# Side-chain changes in a minibinder against an adhesin head domain

A glutamate in one of the target's loops meets three binder side chains at once: an alanine, an isoleucine and an arginine. It lies between a loop bearing several leucines and a series of glycine-rich loops. The target is a putative auto-transporter adhesin head GIN domain-containing protein, and the binder is a helical minibinder of 88 residues.

Target sequence: MNYKLVVLLLIAQLGFSQAKITKNVGDFTIVKAFDKISVQLVQGTETKVELSGDRSDEVELVNKNGELKIRMPLDKLLKGEEITAIVYFKRIDAVEASEGAYVSSPEVFESIEFSINAKEGAEIKLSLDVKKATIKASSGGMVRVTGKAHNQDIVVSSGGIVKASALEGEQTVVAVNAGGEADVTATELVEAKTRAGGTITIYGNPRQINQKTVAGGTIRQHNLDKNSK

Starting binder sequence: SDEERRFLRREFRKMRVEGGEMIVEARKLARAAARVARRAARARGEEEKAEVKEEHRRVMAKIFAFMAIFDRYMDYVEELMAMARRLQ

Nothing here is measured in a lab: all structures are predicted, and each effect is judged from the computed interface.

That glutamate is target E99, and its partners are A65, I69 and R72 on binder helix 2. The same helix lays A61 and F64 against the glycine-rich loops and reaches the target's strands with K53 and R57. Binder helix 1 runs along the loop carrying target L74, L77 and L78. Each mutant is made from the working design, meaning the best binder so far.

Mutant 1. F64->L puts the binder in a much lower class of predicted affinity. Binder F64, on helix 2, rests against target E120, S139 and G140, and with leucine there the binder cannot be placed reliably. Glycine and serine leave the backbone exposed, and a flat ring probably covers such a surface better than a shorter, branched side chain.

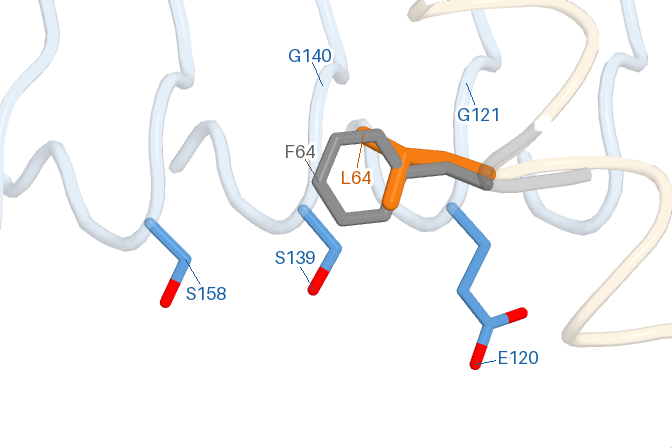
F64->L overlaid on the earlier pose, with the old side chain gray, the new one orange, and target residues including E120, S139 and G140 blue. Dashes in these pictures mark polar contacts in a single prediction; the description keeps to bonds found in a majority of the models.

Mutant 2. When K53->N, F64->H and Y73->W are applied, contact with the target is expected to weaken sharply. Of these helix 2 residues, K53 forms a salt bridge with target E181, F64 covers the glycine-rich loops, and Y73 only grazes target L77. The mutant has no dependable binding arrangement. Asparagine cannot keep the salt bridge, but the three substitutions cannot be judged separately here.

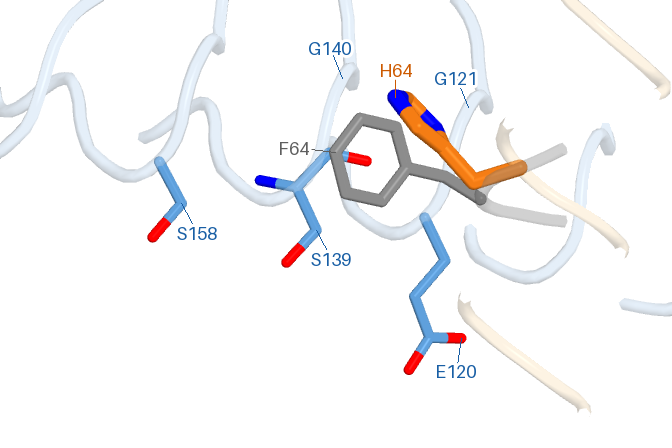
F64->H beside target E120, S139 and G140.

Mutant 3. With E18->L included, the binder is predicted to outbind the working design. Binder E18, on helix 1, hydrogen-bonds to the backbone of target L77, whereas leucine just brushes target L74 and D75. Elsewhere, binder R72 gains packing against target E99. Giving up a hydrogen bond may pay because it removes a negative charge from beside a greasy loop that also carries an aspartate. L18 is carried forward.

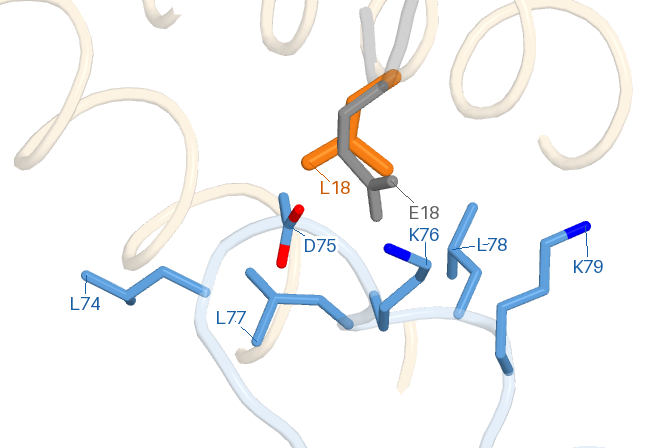
E18->L beside the target loop from L74 to K79.

Mutant 4. The computed effect of A61->M on binding is severely detrimental. Binder A61, on helix 2, sits directly against target G121, and the methionine version finds no convincing fit. Alanine facing glycine lets two backbones come very close, so a long side chain probably props the helix away from the target.

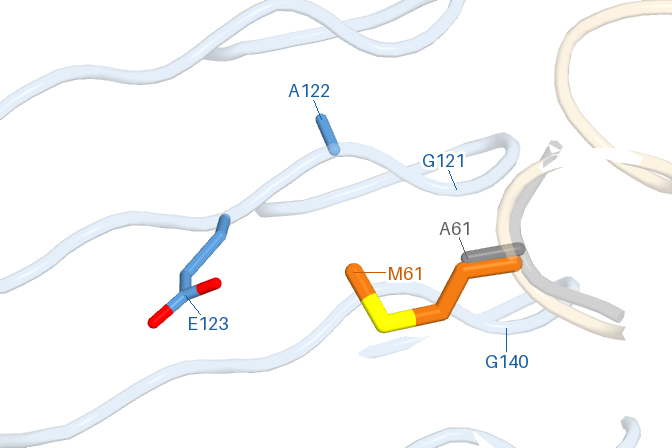
A61->M near target G121, A122, E123 and G140.

Mutant 5. After R72->Q, predicted affinity for the target is greatly reduced. Binder R72, on helix 2, lies against target L77 and E99 and forms a salt bridge with the latter. Glutamine is shorter and neutral, and the modelled complex becomes uncertain. The position appears to need arginine's reach, its charge, or both.

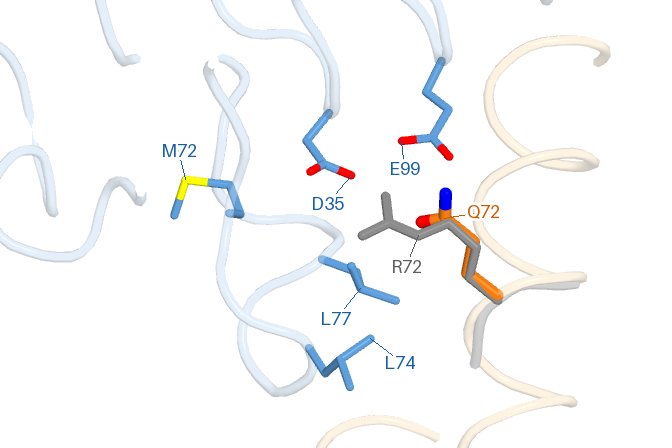
R72->Q overlaid on the earlier pose, with target D35, L77 and E99.

Mutant 6. For L18->K, predicted affinity is badly compromised. Binder L18 makes only glancing contact with target L74 and D75, so lost packing hardly explains why the mutant has no clear placement. Since both glutamate and leucine are accommodated here, the trouble may be a positive charge approaching a loop that already holds target K76 and K79.

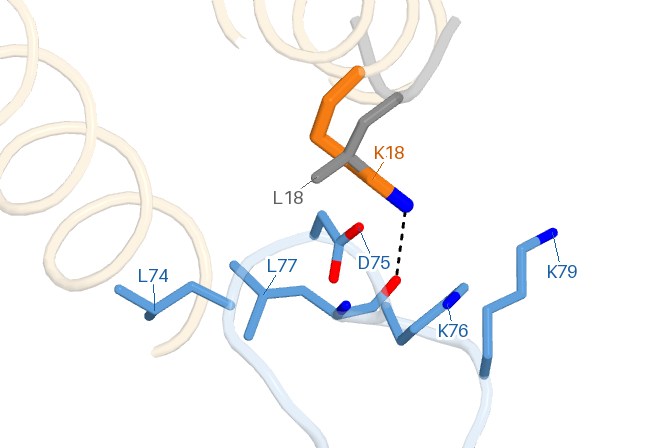
L18->K near target L74, D75, K76 and K79.

Mutant 7. When R57->Q is applied, modelled binding should persist about unchanged. Binder R57, on helix 2, leans on target M142 and I161, close to the like charge of target R144. Glutamine keeps the I161 contact, drops M142 and hydrogen-bonds to target E181. Farther off, binder R72 picks up target L74, and binder Y76 replaces binder M15 against target D75. Gains and losses seem to cancel, and the working design keeps R57.

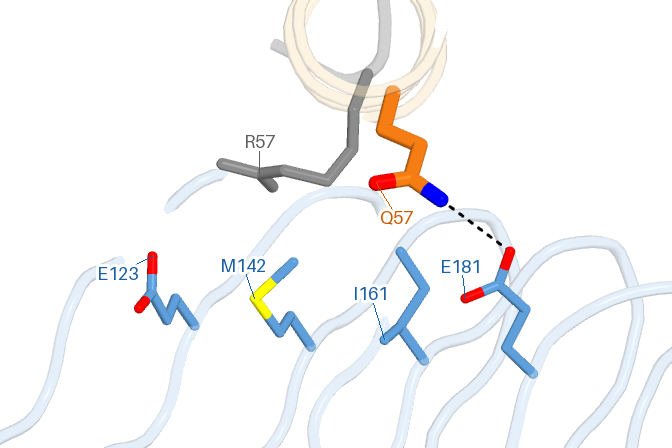
R57->Q with target M142, I161 and E181.

Mutant 8. With E25->Q, A61->Y and R72->M included, the binder is expected to fall far short of the working design. Binder E25, on helix 1, pairs with target K36 and touches target L78, while binder R72 pairs with target E99. Both charges disappear just as a bulky ring arrives opposite target G121. No trustworthy complex emerges, and any of the three could be responsible.

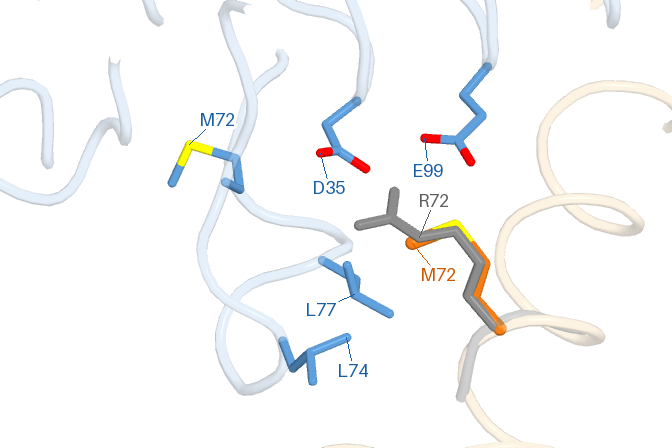
R72->M overlaid on the earlier pose, with target D35, L77 and E99.

Mutant 9. The predicted effect of F64->Y on binding is roughly neutral. Tyrosine preserves the ring's contacts with target E120, S139 and G140 and adds a hydrogen bond to the backbone of target S158. A new hydrogen bond often just repays the cost of taking a polar group out of water, which may be the case here. The working design keeps F64.

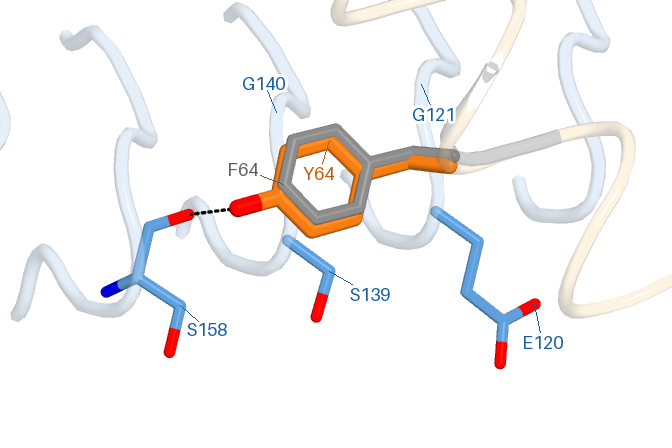
F64->Y with target E120, S139, G140 and S158.

Mutant 10. After A61->N, F64->Y and R72->M, computed affinity drops steeply, and the binder's position on the target is unresolved. The tyrosine is harmless alone, so suspicion falls on the other two substitutions. Asparagine may crowd target G121, and methionine, although long, cannot form a salt bridge with target E99.

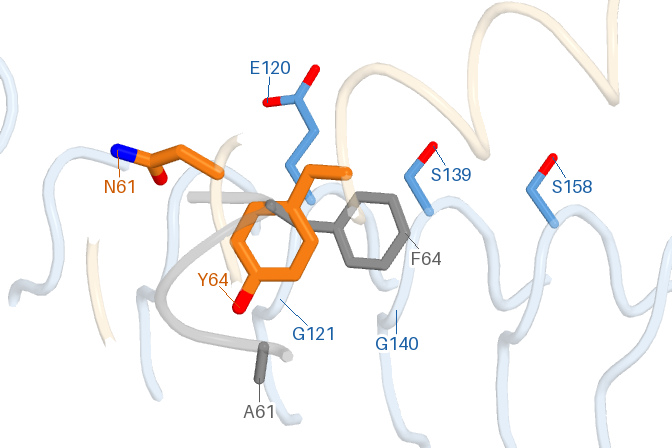
F64->Y and A61->N near target E120, G121, G140 and S158.

Mutant 11. F64->H alone puts predicted affinity in a far lower class, with no reliable fit to the target. Histidine is flat, but smaller and more polar than phenylalanine or tyrosine, so the patch at target E120, S139 and G140 seems to want a larger, more hydrophobic ring. This substitution would also be enough to account for mutant 2.

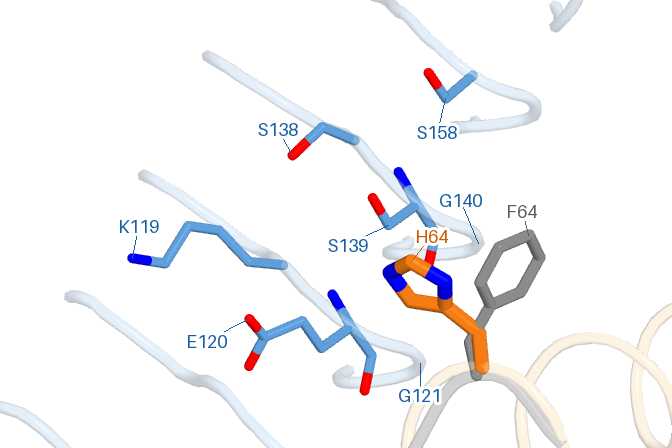
F64->H overlaid on the earlier pose, with target E120, S139 and G140.

Mutant 12. When A65->R is applied, contact with the target is predicted to weaken drastically. Binder A65, on helix 2, touches target E99, so arginine might look like a ready charge partner, yet the mutant does not dock convincingly. There is probably too little room: an opposite charge helps only if the side chain carrying it fits.

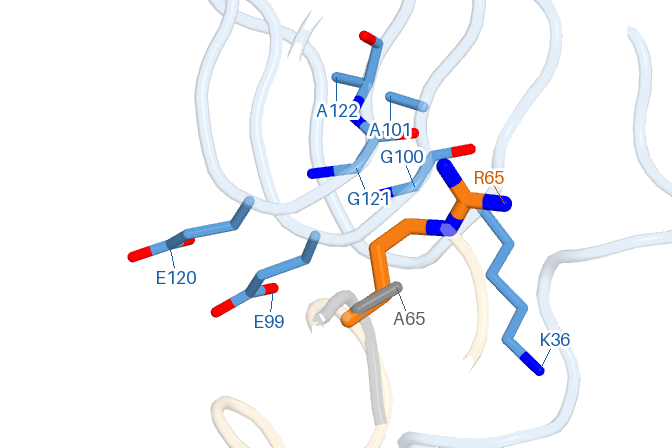
A65->R overlaid on the earlier pose, with target E99, G100, E120 and G121.

Mutant 13. Carrying L18->Y, E21->M and Y76->N, the binder is expected to underperform the working design by a wide margin. On helix 1, E21 gives up its salt bridge to target K79, and position 18 grows bulkier beside target L74 and D75. On helix 2, the ring that rests on target L74 is removed. All three face the same loop, but without a credible complex their shares of the loss are unknown.

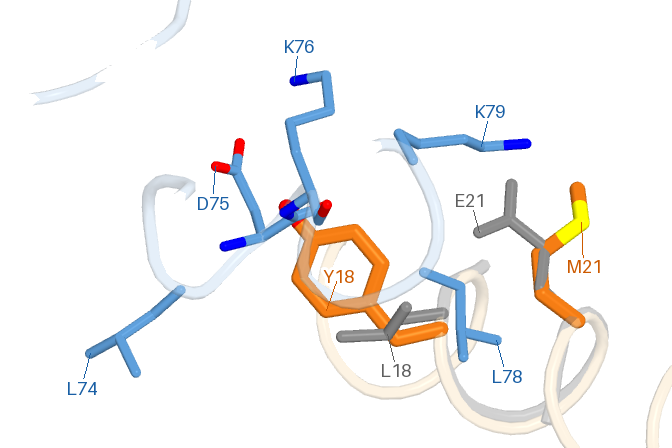
L18->Y and E21->M overlaid on the earlier pose, with target L74, D75 and K79.

Mutant 14. The combined effect of R57->Q, F64->Y and I69->M on predicted binding is favorable. Binder Q57 holds target I161 without a positive charge near target R144, and binder Y64 again bonds to the backbone of target S158. On helix 2, I69 touches target K36, L77, L78 and E99; methionine exchanges the L78 contact for target D35. Binder L18 now settles on target L78, while binder K14 loses a salt bridge to target D75. The first two substitutions are each neutral alone, which points to the flexible methionine or to the combination, but M69 is not tested by itself. All three are carried forward.

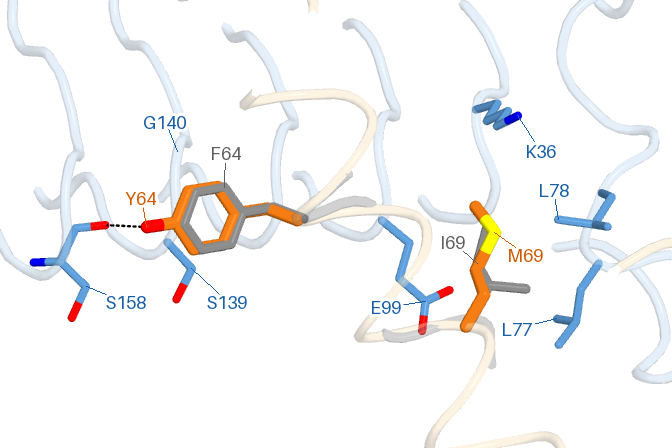
I69->M and F64->Y with target K36, L77, E99, S139 and S158.

Mutant 15. After L18->Y, Q57->R and Y64->V, expected affinity is much reduced, and no well-defined complex forms. Binder L18 gives way to a bulkier ring at target L78, and arginine returns beside target I161. Earlier designs accommodate that arginine, so the other two are likelier causes. Valine in particular offers neither a ring for target G140 nor a hydroxyl for target S158.

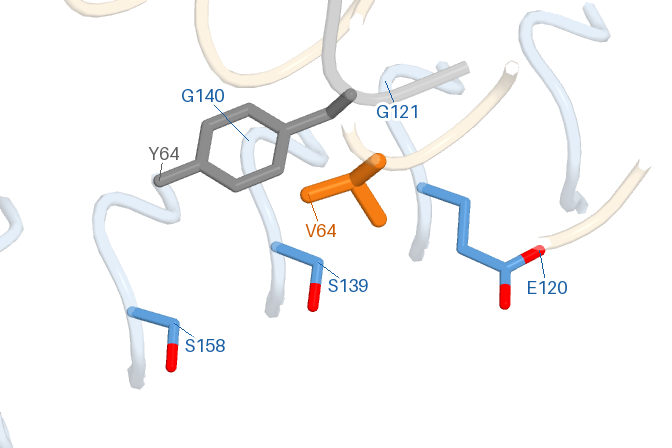
Y64->V near target E120, S139, G140 and S158.

Mutant 16. For Q57->E, M69->E and Y76->S together, predicted affinity is heavily compromised, and the binder's placement is in doubt. One new glutamate faces hydrophobic target I161, the other replaces a methionine touching acidic target D35 and E99, and serine offers little to target L74. Charge repulsion and lost packing are both plausible, though neither is isolated.

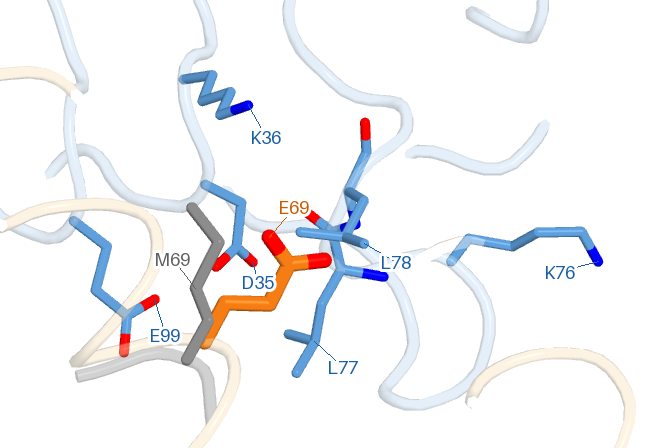
M69->E overlaid on the earlier pose, with target D35, K36, L77 and E99.

Mutant 17. When D71->R is applied, binding is predicted to strengthen. Neither aspartate nor arginine at this helix 2 position makes lasting contact with the target, so the contacts do not explain the gain. Longer-range attraction to the site's acidic residues, or an effect on the helix itself, is possible. R71 is carried forward.

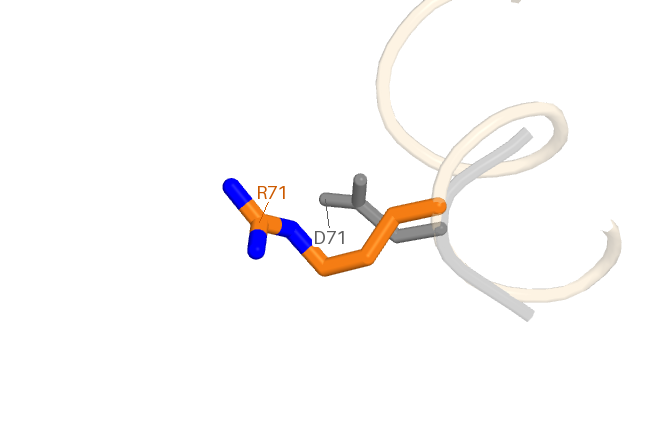
D71->R, with no target residue close enough to be drawn.

Mutant 17 is the best design overall, and its predicted binding is far better than the starting binder's. It carries E18->L, R57->Q, F64->Y, I69->M and D71->R, and its interface is modelled with confidence.

Final binder sequence: SDEERRFLRREFRKMRVLGGEMIVEARKLARAAARVARRAARARGEEEKAEVKEEHQRVMAKIYAFMAMFRRYMDYVEELMAMARRLQ

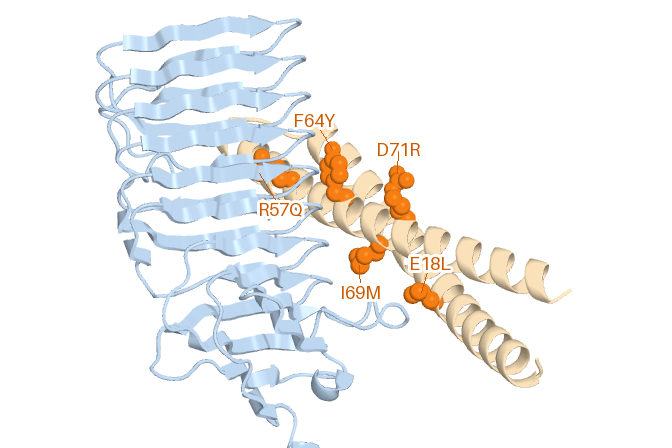
The whole final complex, with the target pale blue, the binder pale orange and the side chains that differ from the start as orange spheres.

The predictions favor a binder whose helix 2 lies close against the target's loops. That means alanines at binder positions 61 and 65, opposite target G121 and E99, and phenylalanine or tyrosine at 64 to cover target E120, S139 and G140. It also means a hydrophobic side chain at binder position 69, and arginine at 72 to pair with target D35 and E99. Binder M69 does well in company with Q57 and Y64, and R71 helps without steady contact.

Along the target's leucine-bearing loop, the predictions favor leucine at binder position 18. The best design also keeps binder M22 and Y76 against that loop, and salt bridges from binder E21, E25 and K53 to target K79, K36 and E181 respectively, although none of these is tested alone.

The binder substitutions most clearly disfavored are long side chains at 61 or 65, leucine or histidine at 64, lysine at 18, and a neutral residue in place of R72.